Q: The target is the guanine nucleotide exchange factor MSS4 homolog from Gamasina: MSTEIVRDGKNKFQIQCPHCSSRILCEQTGAYLKQEMQVPKPDCVEETFETLEEFWKVESLMTFENIGMTKPSPSGVRYLTCCDCERGPLGIFDSPNDTAFVAIARVKNEPDSK

The starting binder is a nanobody, numbered sequentially along its chain: QVQLVESGGGLVQAGGSLRLSCAASRRTDGIDTRAWFRQAPGKEREFVAKIKLSDDGTTYGDSVKGRFTISRDKGKNTVYLQMDSLKPEDTAVYYCAALLLDPTETIYRVITYWGQGTQVTVSS

Co-folded model of the target and the binder:
Amino acid sequence: MSTEIVRDGKNKFQIQCPHCSSRILCEQTGAYLKQEMQVPKPDCVEETFETLEEFWKVESLMTFENIGMTKPSPSGVRYLTCCDCERGPLGIFDSPNDTAFVAIARVKNEPDSK
Amino acid sequence: QVQLVESGGGLVQAGGSLRLSCAASRRTDGIDTRAWFRQAPGKEREFVAKIKLSDDGTTYGDSVKGRFTISRDKGKNTVYLQMDSLKPEDTAVYYCAALLLDPTETIYRVITYWGQGTQVTVSS
């Protein structure tokens, strides 16, 4: 799975919103990272989390073609959203380190087949 | 809409210095961060330096840390990149950028403005 979408340690294909297909990242702009992080489950009324393990690490928000973020959680963590359709969470923004982590499970990582 | 205009690029010998400037067309209310990126031919755009406008906190890319300094003139909407101890590998088009956090009812939209770039060439 990850080798099909990774080239030279970065995203092989552009990254798109799973809901509206808006381009989030161009090719070769996110660094592949395997690291466990707690990410809120999508479309849940109550704040519940799941552990995700694969991310595109982006060192600057300016790298994104399209991204938004939530208000900070009580712990200061912000979550990434699609700027165009406002749906998410697509990942985590680590405000102290000014670093974004796009969850591979929450985005389109490759072109549609056929 | 914010327009950004870079200046100060040129040709310099290795070991030399240049100072780049980036002027914004208007006050940057809502601007969270000003930054410099660079792109050499055939390579991806690389982060160089950024400055947070809230507290003037700075961050540098590993390849330039200790040699480059980002600063700003709070009165003129201008950001500078002082580049010292220049190396041939610093040769690139340098772009300034400004990041706006634009609120909606539900989220903050991340909007980035880019300049047109200025060429820096470091000869050996």

Where do they meet?

A: Binder side chains surround the target's helical Met62. CDR3 pairs with the target's loop at Ile67 and Met69, while CDR2 lysines reach its Asp98. All structures and binding effects here are computed, not measured.

Q: Binder Ala97, Leu101, Tyr108 and Arg109 touch target Met62, Met69, Lys71 and Cys83, respectively. What are A97Q, L101E, Y108H and R109S likely to do to binding?

A: Likely diminish it greatly, leaving no reliable pose. Polar groups may suit the methionine contacts poorly, but no replacement can be singled out.

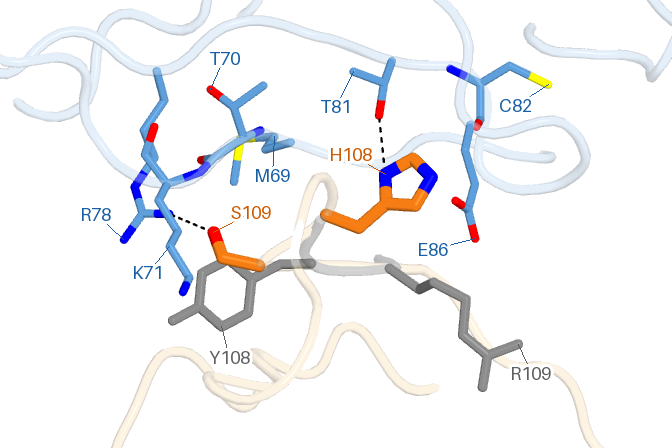
Y108H and R109S near target Met69 and Lys71, with old side chains gray, new ones orange and target residues blue. Here and below, any dashes link polar atoms that lie close in one sampled model; the text counts only contacts that most of the models share.

Q: Binder Thr104 hydrogen-bonds to target Glu86, and binder Ile107 touches target Thr81 and Glu86. What happens with T104N, I107A, Y108Q and R109K?

A: Predicted binding drops sharply. The pose is uncertain, though trimming Ile107 and Tyr108 may cost packing.

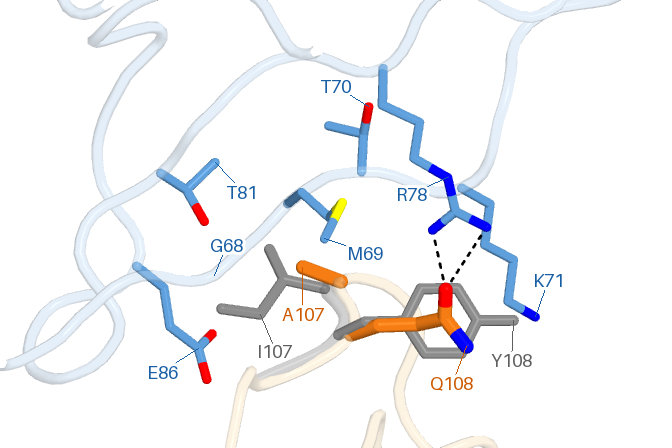
Y108Q and I107A near target Lys71, Thr81 and Glu86.

Q: Binder Thr33 touches target Met62, and binder Lys50 salt-bridges target Asp98. After T33D, K50Q, L101V and R109K, does binding go down?

A: No, it is predicted to stay about level, so the start remains the current lead. Gln50 trades the bridge for target Met62 contact and a hydrogen bond to target Ser60, while Asp33 nears Asp98's like charge. Gains and losses may cancel.

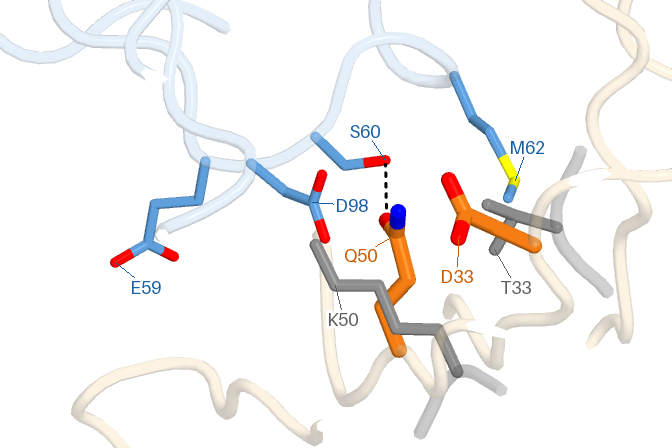
K50Q and T33D near target Ser60, Met62 and Asp98.

Q: Binder Val110 touches target Leu61 and Ile67, sharing a backbone hydrogen bond with the latter. What should I107S, Y108K, R109I and V110A do?

A: Likely weaken binding severely. No dependable pose emerges; shrinking the hydrophobic Ile107 and Val110 may contribute.

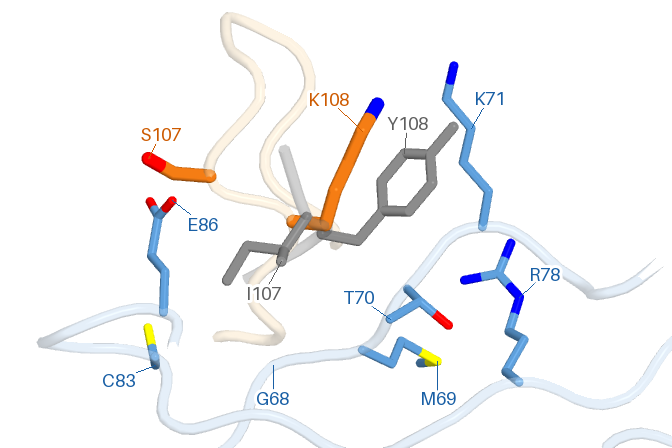
Y108K and I107S, overlaid on the earlier pose, near target Lys71 and Glu86.

Q: Suppose T33E, I107F and V110P go in at those contacts with target Met62, Glu86 and Ile67. What happens?

A: Predicted binding increases, making this mutant the current lead. Glu33 keeps the Met62 contact and hydrogen-bonds to target Ser60, despite nearby Asp98. Phe107 lies against target Gly68, Cys83 and Glu86. Pro110 retains its packing but lacks the amide hydrogen for the backbone bond. Binder Phe47 and Thr59 also reach target Glu59. The added packing may outweigh what CDR3 loses, including Thr106's hydrogen bond to target Glu86.

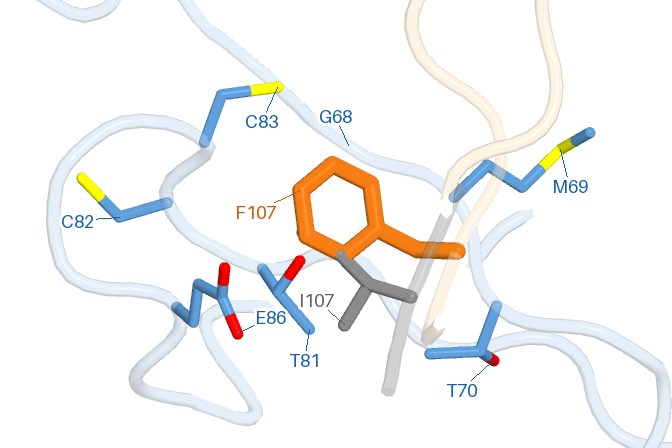
I107F near target Gly68, Cys83 and Glu86.

Q: Binder Ala35 and Leu99 touch target Met62, while binder Leu101 now only grazes target Leu61 and Met69. Do A35V, K50N, L99Q and L101F lower binding?

A: Yes, steeply in the prediction, with no trustworthy pose. Disturbed packing around Met62 and removal of Lys50's charge are plausible causes.

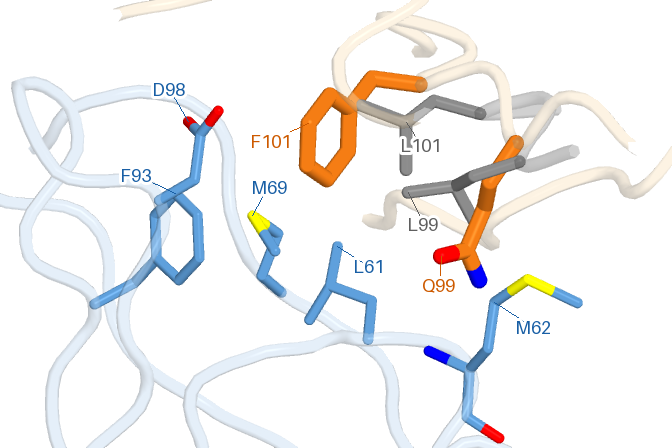
L99Q and L101F near target Leu61, Met62 and Met69.

Q: What is L99F alone likely to do, at that same Met62 contact?

A: Likely cut binding drastically. The binder cannot be placed reliably; perhaps a rigid ring does not fit where leucine does.

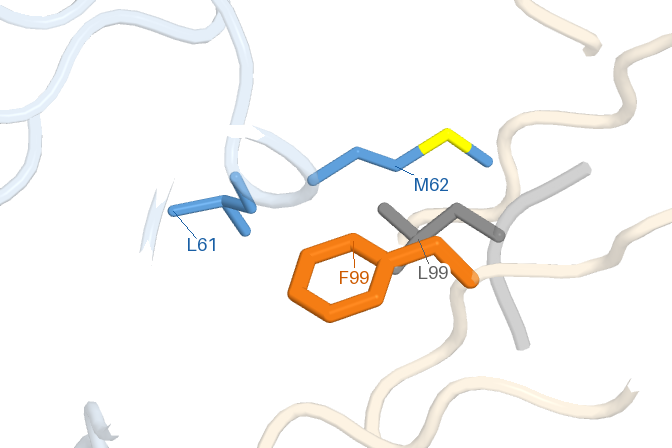
L99F near target Leu61 and Met62.

Q: Binder Glu105 has no lasting target contact. What happens with E105P?

A: Computed binding increases, and the current lead adopts it. Pro105 only brushes target Lys71, so contacts don't explain the gain. Proline may steady the loop.

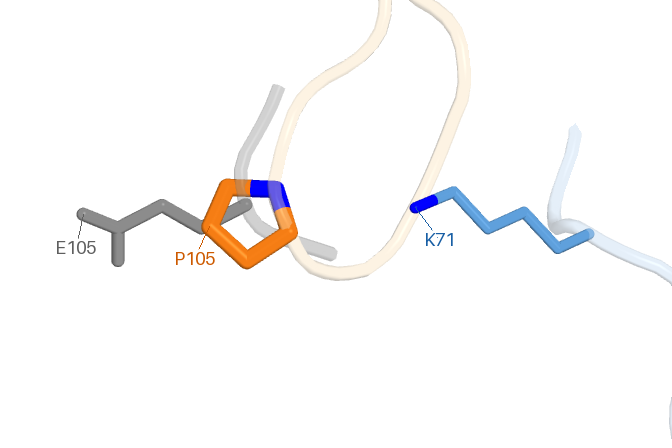
E105P near target Lys71.

Q: Binder Glu33 bonds to target Ser60 but sits near the target's negative Asp98. After E33Q, does binding go down?

A: Yes, it is predicted to fall a long way, so Glu33 stays. Gln33 still touches target Met62 and hydrogen-bonds to Asp98, but the Ser60 bond disappears, as does binder Thr59's contact with target Glu59. Those may matter more than relieving repulsion.

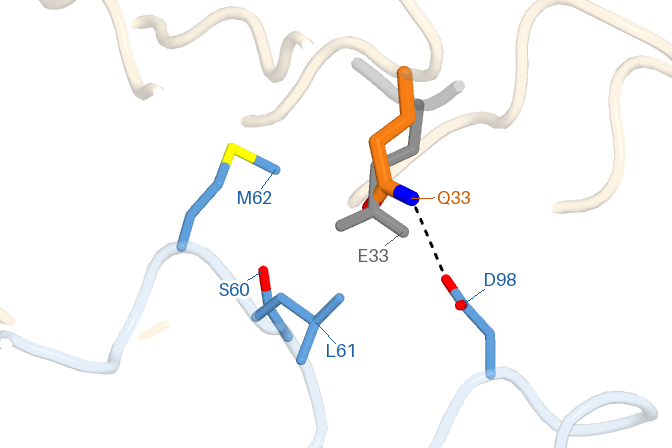
E33Q near target Ser60, Met62 and Asp98.

Q: Binder Asp32, Arg34, Leu100 and Asp102 make no consistent target contact. What are D32E, R34M, L100F and D102E likely to do?

A: Likely enhance binding, and all four join the current lead. Met34 skims target Met62, and binder Ala97 regains contact with it. The other replacements still make no steady contact, so the benefit may be indirect.

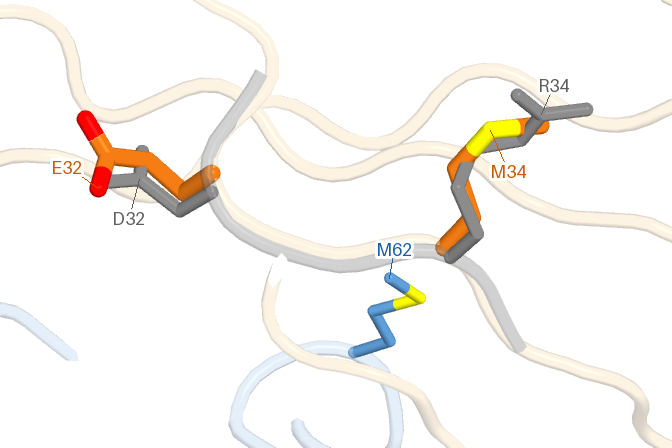
R34M and D32E with target Met62.

Q: Binder Pro110 rests against target Leu61 and Ile67. What happens if P110A accompanies A35P, L99I and L101V?

A: Expected binding decreases greatly, without a clear pose. Proline might distort the strand at 35, or isoleucine might fit poorly against target Met62.

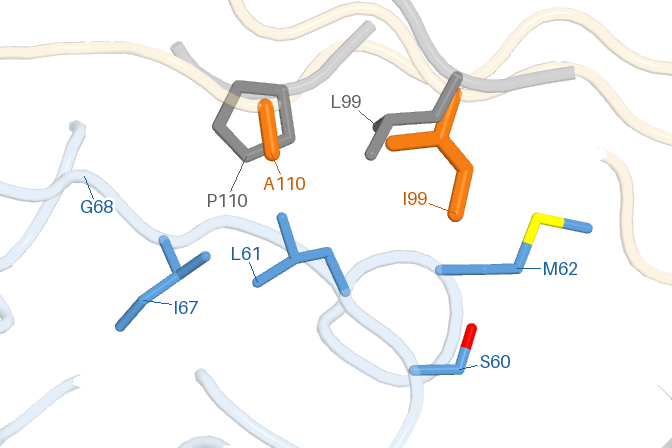
P110A and L99I near target Leu61, Met62 and Ile67.

Q: Binder Lys50 and Lys52 both salt-bridge target Asp98. Does binding fall after K50N, K52R, Y108W and R109Y?

A: Yes, a large fall is predicted. The new contacts are uncertain, but asparagine cannot form a salt bridge, and larger rings may crowd CDR3.

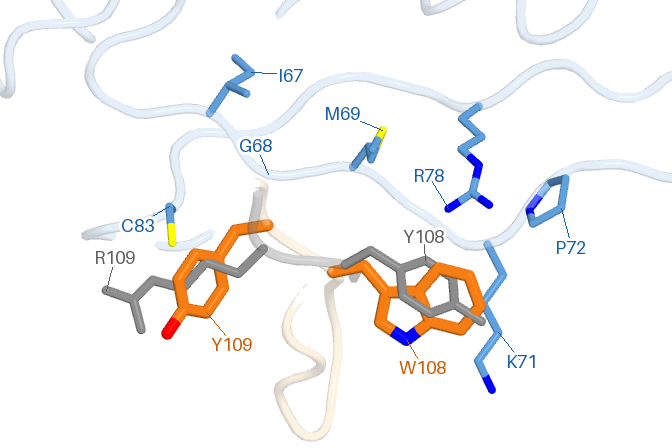
Y108W and R109Y near target Met69, Lys71 and Cys83.

Q: Binder Thr112 touches target Met62, which binder Ala98 scarcely reaches. What should K50Y, A98G and T112Y do?

A: Likely reduce binding heavily, with no convincing pose. Lys50's charge is gone, and tyrosine may be too bulky beside Met62.

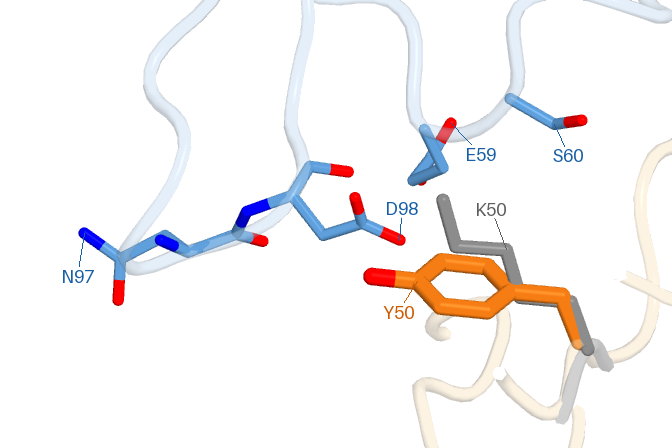
K50Y, overlaid on the earlier pose, near target Glu59 and Asp98.

Q: Binder Lys50 also hydrogen-bonds to the target's backbone at Glu59 and Asp98. What happens with K50N, A98Q and L99F?

A: Modelled binding plunges and the pose is unresolved. L99F was damaging alone, so this says little about Lys50 itself.

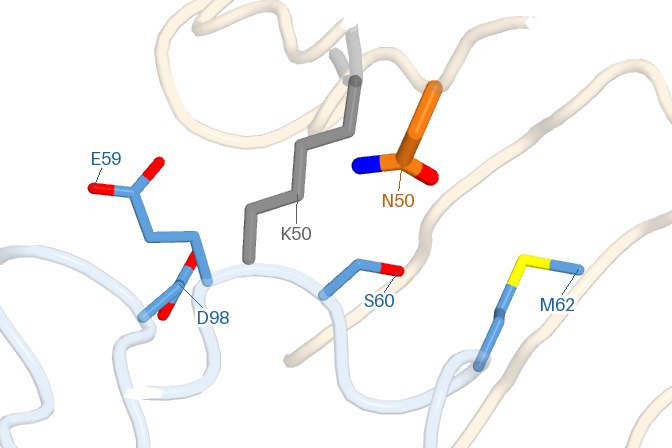
K50N near target Glu59, Ser60 and Asp98.

Q: L99V shortens a binder side chain touching target Met62. Does binding go down?

A: Yes, the predicted loss is large. Val99 still touches Met62, but binder Lys50 loses its bridge to target Asp98, and binder Glu32 approaches that negative charge. The shorter side chain may shift how the binder sits.

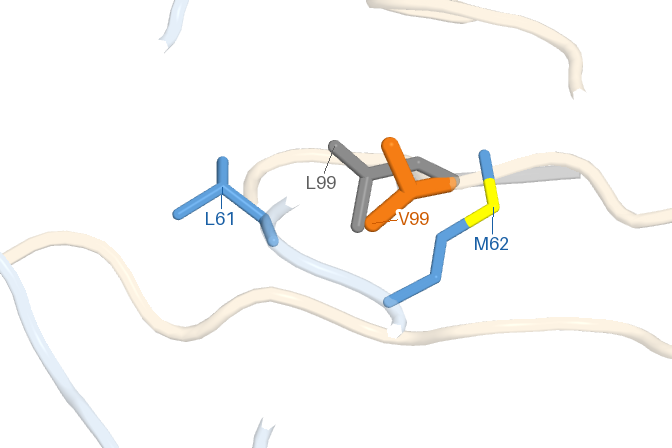
L99V near target Leu61 and Met62.

Q: Binder Ala35 also lies against target Met62. What is A35N likely to do?

A: Likely diminish binding greatly. Asn35 hardly reaches Met62 and binder Glu33 loses it, although binder Trp114 gains it. Binder Phe47 also leaves target Glu59. A larger, polar group seems to upset this snug pocket.

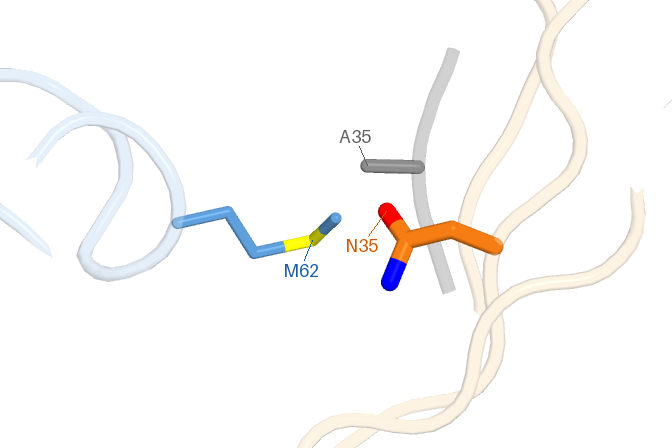
A35N near target Met62.

Q: Which design comes out best overall?

A: The one carrying D32E, T33E, R34M, L100F, D102E, E105P, I107F and V110P. It has a confidently modelled interface and is predicted to bind far better than the start: QVQLVESGGGLVQAGGSLRLSCAASRRTDGIEEMAWFRQAPGKEREFVAKIKLSDDGTTYGDSVKGRFTISRDKGKNTVYLQMDSLKPEDTAVYYCAALFLEPTPTFYRPITYWGQGTQVTVSS

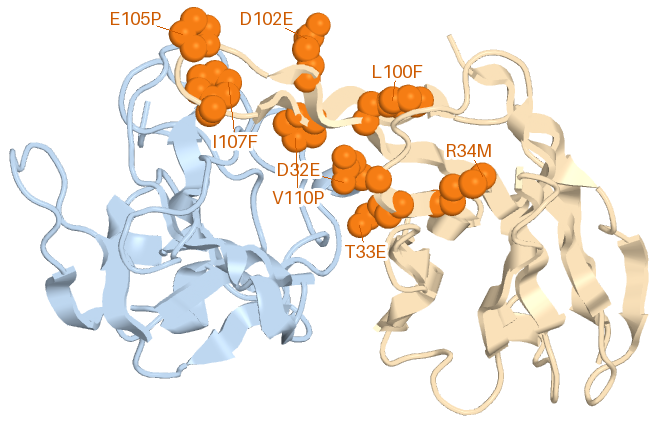
The final complex, with the target pale blue, the binder pale orange and side chains differing from the start as orange spheres.

Q: What does this target want from a binder?

A: The predictions favor a close-fitting, largely nonpolar pocket for target Met62, lined by binder Ala35, Phe37, Ala97, Leu99 and Thr112. Single replacements support small alanine at 35, leucine at 99, proline at 105, and glutamate at 33 reaching target Ser60.

With less certainty, since these changed only in groups, they favor binder lysines at 50 and 52 facing target Asp98, an aromatic ring at 107, proline at 110, and Tyr108 pairing its backbone with target Met69. They disfavor phenylalanine or valine at 99, asparagine at 35, glutamine at 33, and stripping several packing side chains from CDR3 at once.